# Designing a nanobody for a ribbon-helix-helix protein: worked mutants

The chemical problem here is a mixed surface. The target, a ribbon-helix-helix domain-containing protein from Sphingomonas, offers a helix rich in alanine, leucine and isoleucine, with acidic and basic side chains set among them. Beside it lie a short strand and loops with exposed backbone. A binder must cover the greasy parts without stranding the polar ones. The binder is a nanobody, which reaches the target mainly through its three CDR loops. Structures and verdicts alike are computed; no affinity has been measured.

Target sequence: MITAPAGGFHGPVKRSVTIAGHQTSISLEPVFWQALEAAAARKALPLSALVAEIDALRILATDPPNLASAIRTWLFVTC

Starting nanobody, the first baseline: QVQLQESGGGLVMTGGSLRLSCAVSGRIDSNYVVAWFRQAPGKEREFVSGMWWSDGSTYSADSVKDRFTISRDKTKNTVYLQMNSLKPEDTAVYYCAARRYYGYDSSGNKYSKLYWGQGTQVTVSS

Structure prediction before any mutation:
């Protein structure tokens, strides 16, 4: 029997982020926003700068996923 | 349509420096990402360094970030890779790449084709 995550399940939260001079909206669940903020802190980068790096690599992939998907994937494989 | 042509590769001693150039034909606007990749014999092509054309912000692979710098000259429509403190493991064919993106939403992301140059050989000897 599995248990729910601490704090329960939550839907995505939309936030506006500036990427290399462009504003865009990203929808991520709170656990992913928290992980992304922690990753930015560990790298000594603003959140927007970390997102811009992920997005640049995403755009250069052969078959780019959408940005939210790329962020979740990056967080999963790098944590 | 965008065409890319690399130059500046060659043979250099360990510890030396080279500057690669990527001449861009065609229109590059603020919605482009431009990057350098490399491929060593028997290895997969790997990201080296990239730049957002909109504000010139740059990103580099950890293995090169202390030694390689991507830059541009907007008037010449040219992207550079300054490579310092070269090591034998930097030996590879270096490619310039570019792609235009058309949106950021969760669906309907559209991109240009991924444009590649023909590559320039960099060889670092001991």
């Amino acid at each position: 029997m599995i248990t729910a995550p601490a704090g329960g399940f939550h839907g995505p939260v939309k936030r506006s982020v500036t990427i290399a001079g462009h504003q865009t909206s990203i929808s991520l669940e709170p656990v992913f926003w928290q992980a992304l903020e922690a990753a930015a802190a560990r790298k000594a980068l603003p959140l927007s700068a970390l997102v811009a790096e992920i997005d640049a690599l995403r755009i250069l992939a052969t078959d780019p996923p959408n940005l939210a998907s790329a962020i979740r994937t990056w967080l999963f494989v790098t944590c | 349509q965008v065409q890319l042509q690399e130059s500046g590769g060659g043979l250099v001693m360990t510890g030396g420096s080279l500057r690669l150039s990527c001449a861009v034909s065609g229109r590059i606007d603020s919605n482009y990402v431009v990057a350098w990749f490399r491929q060593a014999p028997g290895k997969e092509r790997e990201f080296v360094s990239g730049m957002w054309w909109s504000d010139g912000s740059t990103y580099s692979a950890d293995s090169v970030k202390d030694r390689f710098t991507i830059s541009r000259d907007k008037t010449k429509n040219t992207v550079y890779l300054q490579m310092n403190s070269l090591k034998p493991e930097d030996t590879a064919v270096y490619y310039c790449a570019a792609r235009r993106y058309y949106g950021y939403d969760s669906s309907g992301n559209k991109y240009s084709k991924l444009y590649w140059g023909q590559g320039t050989q960099v060889t670092v000897s001991s």

Residues are numbered sequentially along each chain. Each mutant is built on the baseline, meaning the best design so far, and is compared with it.

## 1. Arginine in place of Tyr59, leucine in place of Tyr111

Problem: In the nanobody's CDR2, Tyr59 rests against Ala52, Glu53 and Ala56 on the target helix. In CDR3, Tyr111 hydrogen-bonds to target Arg58 and packs against Ile59 and Pro64. Estimate whether arginine at 59 with leucine at 111 improves, impairs or maintains binding.

Solution: It likely impairs binding; the mutant is predicted to be worse, and the baseline stays. Neither new side chain has a trustworthy modelled position. One possible reason is that leucine cannot hydrogen-bond to Arg58 as tyrosine does, but the two mutations are not separated.

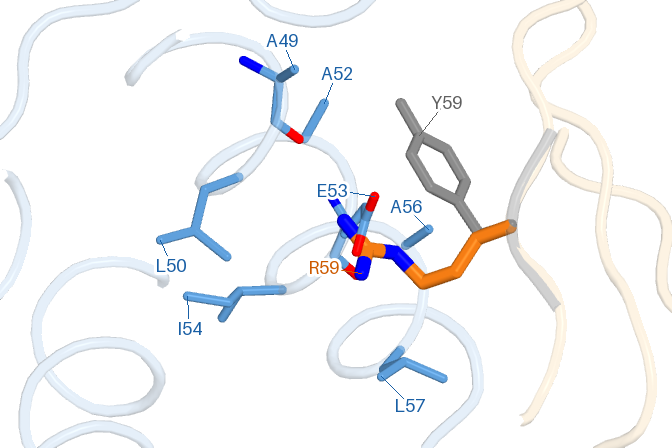
Arginine in place of Tyr59 (old side chain gray, new one orange, target blue), laid onto the earlier design's pose near target Ala49, Leu50, Ala52, Glu53, Ile54, Ala56 and Leu57. These views use one predicted model apiece and draw its polar contacts as dashes; the text follows the consensus of the predictions, so the two can differ.

## 2. Threonine in place of Asn31, tyrosine in place of Asn109, serine in place of Tyr111

Problem: Asn31 in CDR1 has no lasting contact with the target. Asn109 in CDR3 only grazes Arg58, Pro65 and Asn66. Tyr111 holds the contacts with Arg58, Ile59 and Pro64 described above. Does this triple mutant weaken binding?

Solution: Yes, and by a large margin, according to the prediction. The baseline is unchanged. The model gives no reliable placement for any of the three new residues. Serine is polar but small, so it probably cannot cover Ile59 and Pro64 as a tyrosine ring does. How much the other two mutations contribute is unknown.

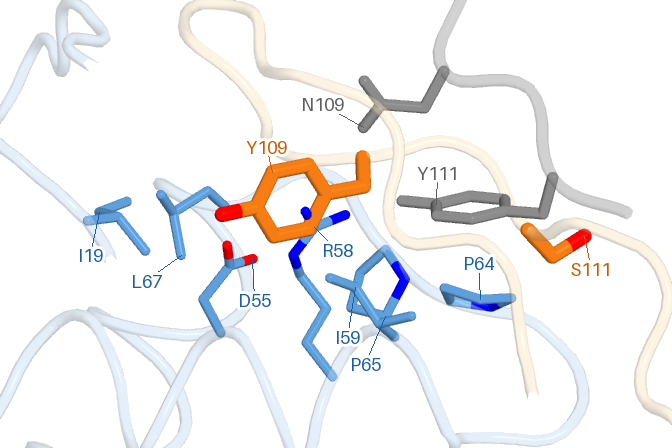
Tyrosine in place of Asn109 and serine in place of Tyr111, laid onto the earlier design's pose near target Ile19, Asp55, Arg58, Ile59, Pro64, Pro65 and Leu67.

## 3. Valine in place of Tyr104, methionine in place of Tyr111, isoleucine in place of Leu114

Problem: All three positions lie in CDR3. Tyr104 packs on Ile19, Thr24 and Asp55 of the target, Tyr111 engages Arg58, Ile59 and Pro64, and Leu114 sits against Leu60. Describe how this mutant binds compared with the baseline.

Solution: It is predicted to bind far more weakly, so the baseline carries on. The new contacts cannot be read with confidence. Two aromatic rings are lost at once, which may leave the mixed surface poorly covered. Isoleucine for leucine is a much milder change, but its share cannot be told apart.

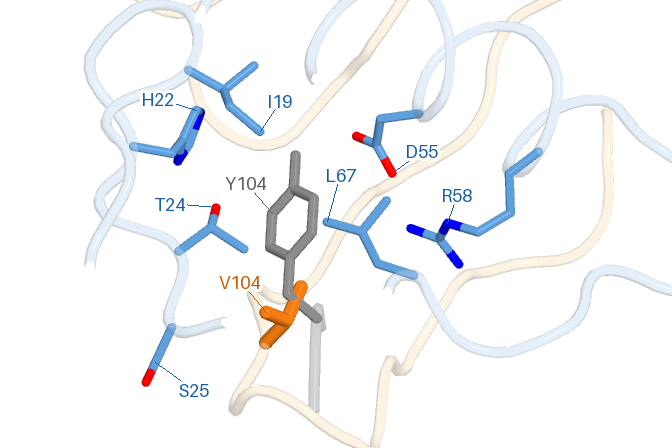
Valine in place of Tyr104, near target Ile19, His22, Thr24, Ser25, Asp55, Arg58 and Leu67.

## 4. Glycine in place of Tyr104

Problem: This mutant changes Tyr104 alone. The ring of that CDR3 residue touches Ile19 and Thr24 on the target strand and Asp55 on the helix. Would glycine there help or hurt the interaction with the target?

Solution: Hurt, by the prediction: the mutant ranks plainly worse, and the baseline remains. The modelled position of the altered loop is uncertain. Since glycine has no side chain, the likeliest reason is the loss of everything the ring covered. With no other mutation present, the loss belongs to this one.

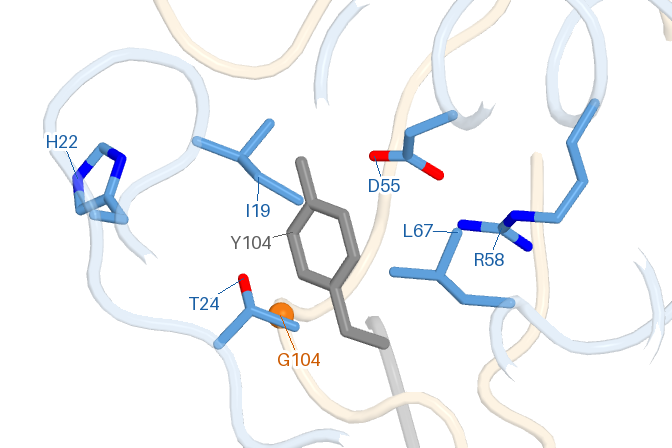
Glycine in place of Tyr104, near target Ile19, His22, Thr24, Asp55, Arg58 and Leu67.

## 5. Glutamate in place of Asp55, leucine in place of Arg99, serine in place of Tyr104

Problem: The nanobody's Asp55, in CDR2, packs on target Ala20. Arg99, in CDR3, hydrogen-bonds to the backbone of Ile59 and Ala61 and lies along Ile59 and Pro64. Tyr104 makes the contacts just described. Estimate the effect of changing all three.

Solution: Likely impairs. The predicted drop is plain, and the baseline is kept. No dependable contacts emerge for the new residues. Leucine can be greasy against Ile59 and Pro64 but cannot hydrogen-bond to backbone, which may be part of the cost. The trial does not apportion the blame.

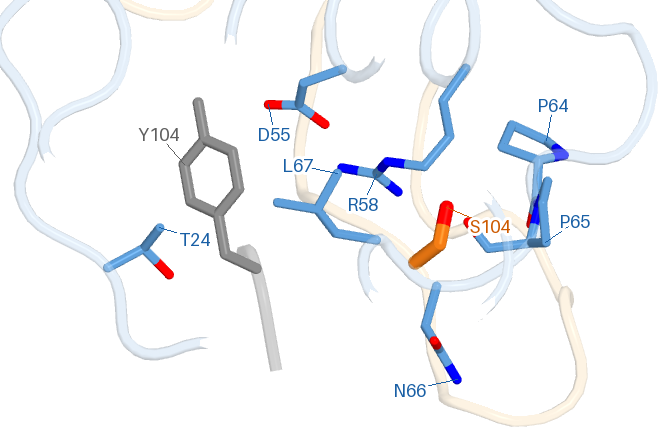
Serine in place of Tyr104, laid onto the earlier design's pose near target Thr24, Asp55, Arg58, Pro64, Pro65, Asn66 and Leu67.

## 6. Glutamine in place of Trp52, threonine in place of Asp55, serine in place of Leu114

Problem: Trp52 in CDR2 covers Ile19, Ala20, Asp55, Ala56 and Ile59 of the target, and its side chain hydrogen-bonds to the backbone of Ala52. The nanobody's own Asp55 packs on Ala20, and Leu114 on Leu60. Does this combination weaken binding?

Solution: Yes, the computed loss is large, and the baseline stands. The poses of the replacements are too uncertain to interpret. Glutamine and serine are both polar where tryptophan and leucine met apolar side chains, so lost greasy cover is a reasonable inference for the group as a whole.

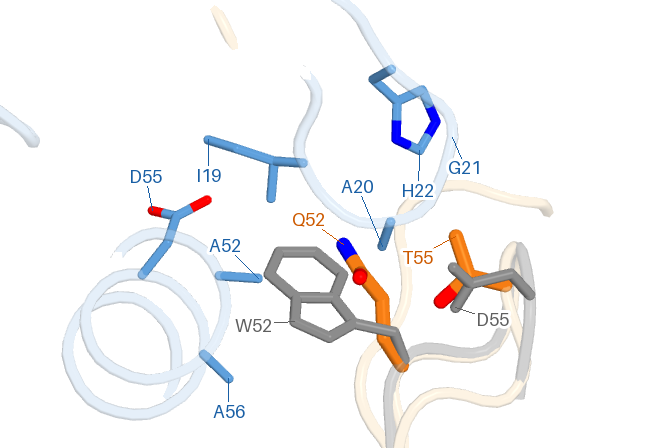
Glutamine in place of Trp52 and threonine in place of Asp55, laid onto the earlier design's pose near target Ile19, Ala20, Gly21, His22, Ala52, Asp55 and Ala56.

## 7. Glycine in place of Asp55, glycine in place of Ser106

Problem: Asp55 of the nanobody contacts Ala20 in a target loop. Ser106, in CDR3, makes only a glancing contact with Asn66. How does the double glycine mutant bind compared with the baseline?

Solution: It is expected to bind more weakly, by a plain margin, and is not carried forward. Where the two glycines settle is unclear in the model. Both mutations remove a polar side chain and add backbone flexibility, which may loosen the loops, though neither can be singled out.

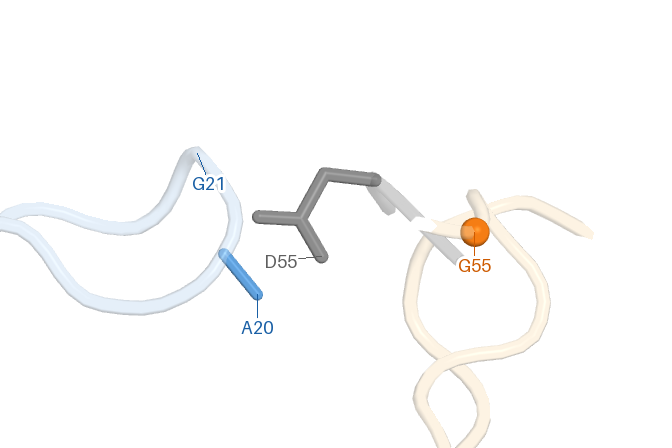
Glycine in place of Asp55, near target Ala20 and Gly21.

## 8. Phenylalanine in place of Tyr59

Problem: Tyr59 in CDR2 lies over target Ala52, Glu53 and Ala56. Phenylalanine keeps the ring and drops only the hydroxyl. Would this help or hurt?

Solution: Help. The mutant is predicted to be better, and it becomes the new baseline. Phe59 still packs on Glu53 and Ala56, while the contact with Ala52 is no longer seen. The gain therefore does not come from more contact. Perhaps a ring without a polar group is simply more at ease beside alanine.

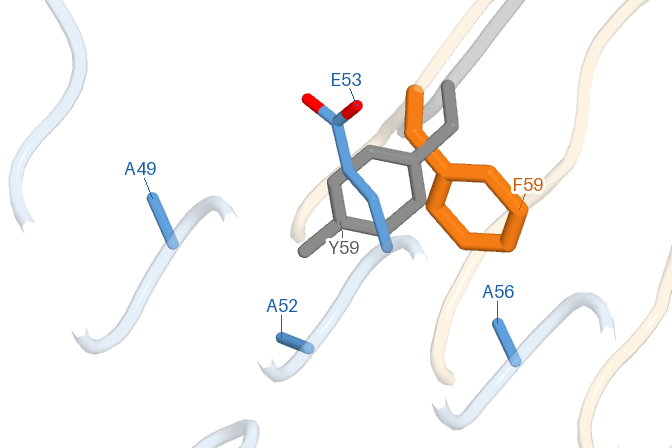
Phenylalanine in place of Tyr59, near target Ala49, Ala52, Glu53 and Ala56.

## 9. Isoleucine in place of Ser54, glycine in place of Ser107

Problem: The side chain of Ser54, in CDR2, hydrogen-bonds to the backbone of target Ala20. Ser107, in CDR3, has no lasting contact. Estimate whether the pair improves, impairs or maintains binding.

Solution: It likely improves binding; the predicted gain is plain, and both mutations join the baseline. Ile54 gives up the hydrogen bond and packs on Ala20 instead. Gly107 still touches nothing steadily, but nearby Tyr104 now packs on His22. An apolar side chain against alanine is plausible chemistry, yet the credit cannot be divided between the two.

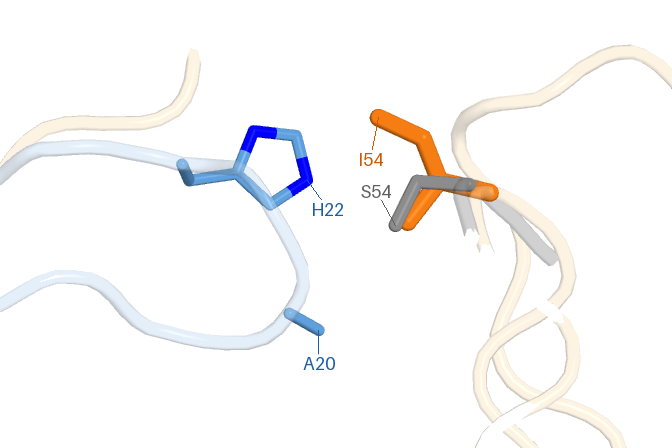
Isoleucine in place of Ser54, near target Ala20 and His22.

## 10. Glutamate in place of Asp55, isoleucine in place of Arg99

Problem: In CDR2, Asp55 packs on target Ala20. In CDR3, Arg99 hydrogen-bonds to the backbone of Ile59 and Ala61 and packs on Ile59 and Pro64. Does this double mutant weaken binding?

Solution: Yes, it is predicted to be far weaker, and the baseline holds. The model offers no firm pose for either residue. Isoleucine, like any apolar side chain, cannot replace arginine's hydrogen bonds, which probably matters here, but glutamate may add to the loss.

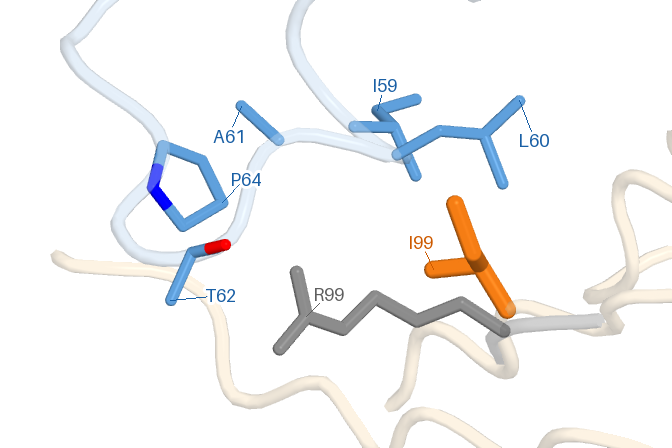
Isoleucine in place of Arg99, laid onto the earlier design's pose near target Ile59, Leu60, Ala61, Thr62 and Pro64.

## 11. Serine in place of Gly103

Problem: Gly103 lies in CDR3 and makes no steady contact with the target. Describe how the serine mutant binds compared with the baseline.

Solution: It is predicted to bind about as the baseline does, so the baseline is not updated. Ser103 itself still has no steady contact. Elsewhere, Trp52 now packs on His22, and Ser106 hydrogen-bonds to Thr24 and, backbone to backbone, to Leu67. These contacts do not explain why the ranking fails to move.

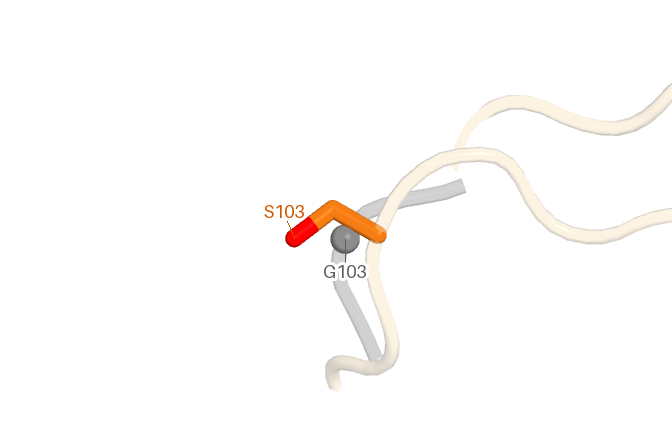
Serine in place of Gly103, with no target residue close enough to be drawn.

## 12. Serine in place of Ile54, serine in place of Gly103, tyrosine in place of Gly108

Problem: Ile54 packs on target Ala20, while Gly103 and Gly108, both in CDR3, have no steady contact. Would this triple mutant help or hurt?

Solution: Neither, really: predicted binding is about level, and the baseline stays. Ser54 recovers its hydrogen bond to the backbone of Ala20 in exchange for the isoleucine's packing. Ser103 and Tyr108 find no steady partner. A polar contact may be standing in for an apolar one at little net cost.

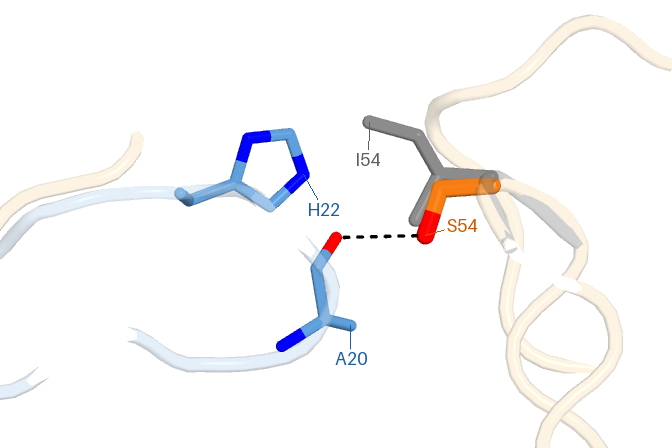
Serine in place of Ile54, near target Ala20 and His22.

## 13. Serine in place of Ile54, serine in place of Gly103, serine in place of Asp105

Problem: Two of these mutations have just appeared together. The third replaces Asp105, a CDR3 residue with no steady target contact. Estimate the effect on binding of all three.

Solution: Likely improves. The predicted gain is plain, and all three mutations enter the baseline. Ser54 again hydrogen-bonds to the backbone of Ala20, and the backbone of Ser105 now hydrogen-bonds to Arg58. Ser106 gains contacts with Thr24 and Leu67. Removing an unpaired negative charge may be what helps, although Asp105 is never changed alone.

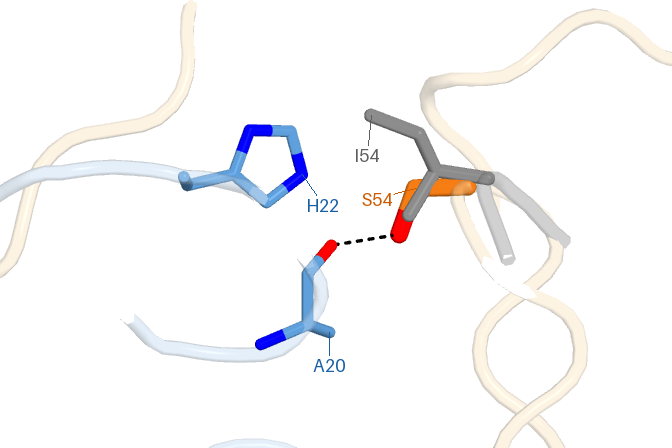
Serine in place of Ile54, near target Ala20 and His22.

## 14. Methionine in place of Ser54, threonine in place of Ser57

Problem: Both residues are in CDR2. Ser54 hydrogen-bonds to the backbone of target Ala20, and Ser57 only brushes that alanine. Does the pair weaken binding?

Solution: No, predicted binding looks unaffected, and the baseline is retained. Met54 loses the hydrogen bond but packs on Gly21 and His22, while Thr57 still just brushes Ala20. Apolar contact may again be compensating for a lost polar one.

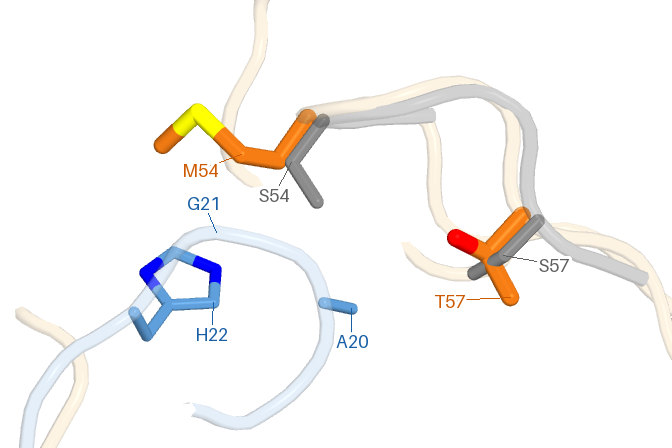
Methionine in place of Ser54 and threonine in place of Ser57, near target Ala20, Gly21 and His22.

## 15. Glutamate in place of Asp55

Problem: Here the nanobody's Asp55, which packs on target Ala20, changes by itself. Glutamate keeps the negative charge and is longer. How does the mutant compare with the baseline?

Solution: It is predicted to bind more weakly, by a plain margin, and the baseline stays. Glu55 still packs on Ala20. Around it, however, Ser54 loses its hydrogen bond to the Ala20 backbone, Phe37 its packing on Leu60, and Asp62 its salt bridge with Lys43; Ala35 gains contact with Leu60. With charge unchanged, the extra length is the likely culprit.

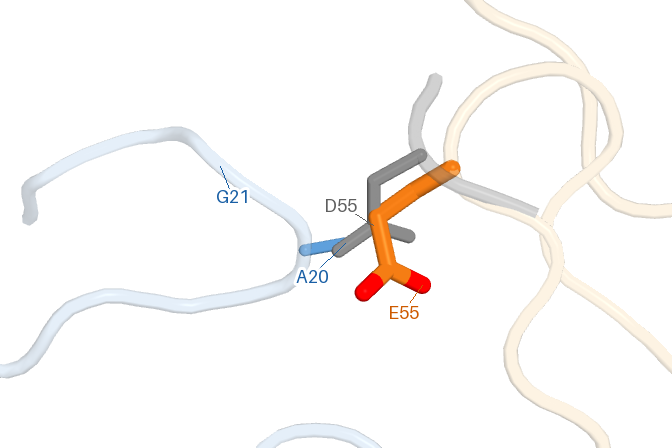
Glutamate in place of Asp55, near target Ala20 and Gly21.

## 16. Tyrosine in place of Trp52, threonine in place of Ser54

Problem: Trp52 now covers Ile19, Ala20, His22, Asp55, Ala56 and Ile59 and hydrogen-bonds to the backbone of Ala52. Ser54 hydrogen-bonds to the backbone of Ala20. Would these two CDR2 mutations help or hurt?

Solution: Hurt, by a plain predicted margin; the baseline is kept. Tyr52 gains hydrogen bonds to Asp55 and the backbone of Ala56, but no longer packs on His22 or Ile59. Thr54 packs on Ala20 without the hydrogen bond. Tyr101 and Tyr104 also lose contacts with His22. Tyrosine's smaller ring system probably covers less, though threonine may contribute.

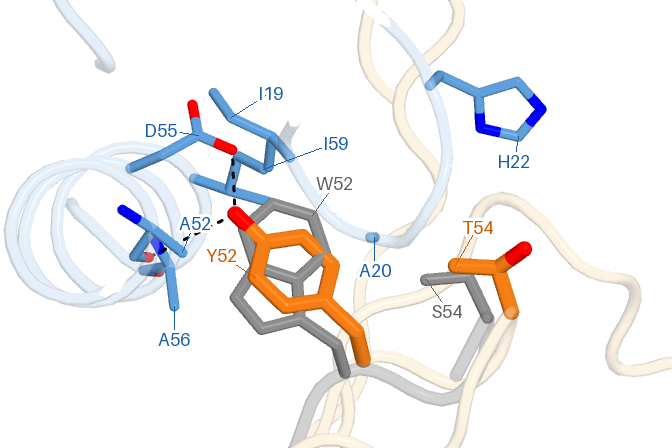
Tyrosine in place of Trp52 and threonine in place of Ser54, near target Ile19, Ala20, His22, Ala52, Asp55, Ala56 and Ile59.

## 17. Serine in place of Val33, serine in place of Trp52

Problem: Val33 in CDR1 packs on Ala56, Ile59 and Leu60 of the target helix, next to the broad surface covered by Trp52. Estimate the effect of putting serine at both positions.

Solution: Likely impairs, with a large predicted loss, so the baseline is final. Neither serine has a reliable modelled pose. Small polar side chains are a poor match for the apolar helix face, which is the probable reason, but the two losses cannot be separated.

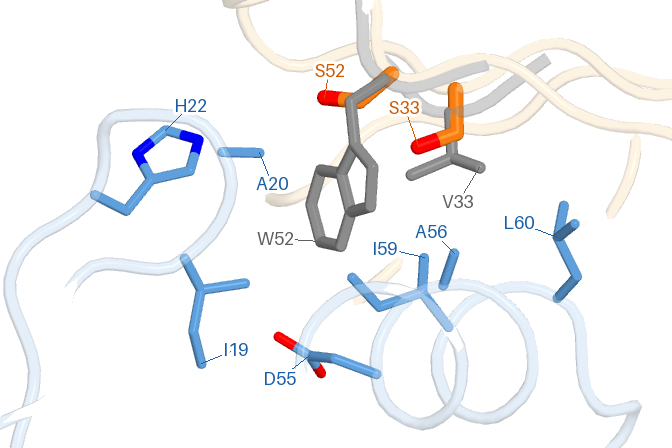
Serine in place of Trp52 and Val33, laid onto the earlier design's pose near target Ile19, Ala20, His22, Asp55, Ala56, Ile59 and Leu60.

## The overall best design

The best design is the mutant from problem 13. It differs from the start by phenylalanine in place of Tyr59, serine in place of Gly103, serine in place of Asp105 and glycine in place of Ser107. It is predicted to be far better than the start, and its modelled interface is moderately confident.

Final nanobody: QVQLQESGGGLVMTGGSLRLSCAVSGRIDSNYVVAWFRQAPGKEREFVSGMWWSDGSTFSADSVKDRFTISRDKTKNTVYLQMNSLKPEDTAVYYCAARRYYSYSSGGNKYSKLYWGQGTQVTVSS

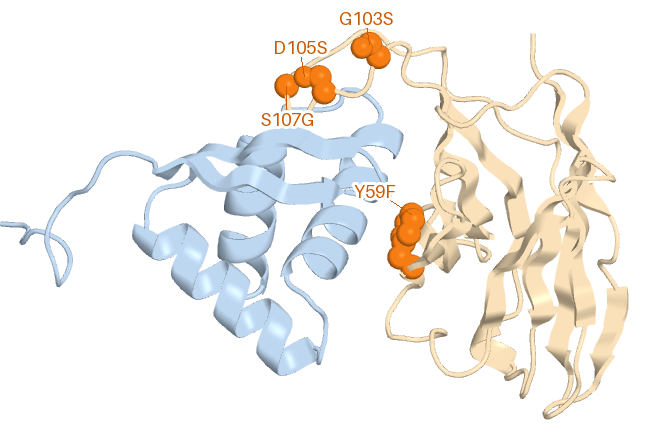
The whole final complex, with the target pale blue, the binder pale orange, and the side chains that differ from the start as orange spheres.

## What this target wants from a binder

The predictions favor broad apolar cover over the target's Ala56, Ile59 and Leu60. Trp52 is central: glutamine, tyrosine and serine there all come with losses, though always alongside other mutations. Val33 and Leu114 seem to want to stay apolar, with the same caution.

At position 59, an aromatic side chain without a hydroxyl is favored. At 104, a large aromatic is needed, since glycine alone costs binding. At 111, the predictions favor tyrosine, which joins a ring to a hydrogen bond with Arg58; leucine, serine and methionine all appear in weaker mutants, never alone.

Arg99 appears to need both its length and its hydrogen bonds to the target backbone. Asp55 is best left as it is, because even glutamate alone is predicted to weaken binding.

Position 54 is more forgiving: serine, isoleucine and methionine all occur in designs that hold level or gain. At 105, a small neutral serine looks preferable to aspartate, though that is inferred from a combined mutant.

What to avoid, then, is small or polar replacements on the apolar helix face, greasy ones where Arg99 bonds to backbone, and added length at 55.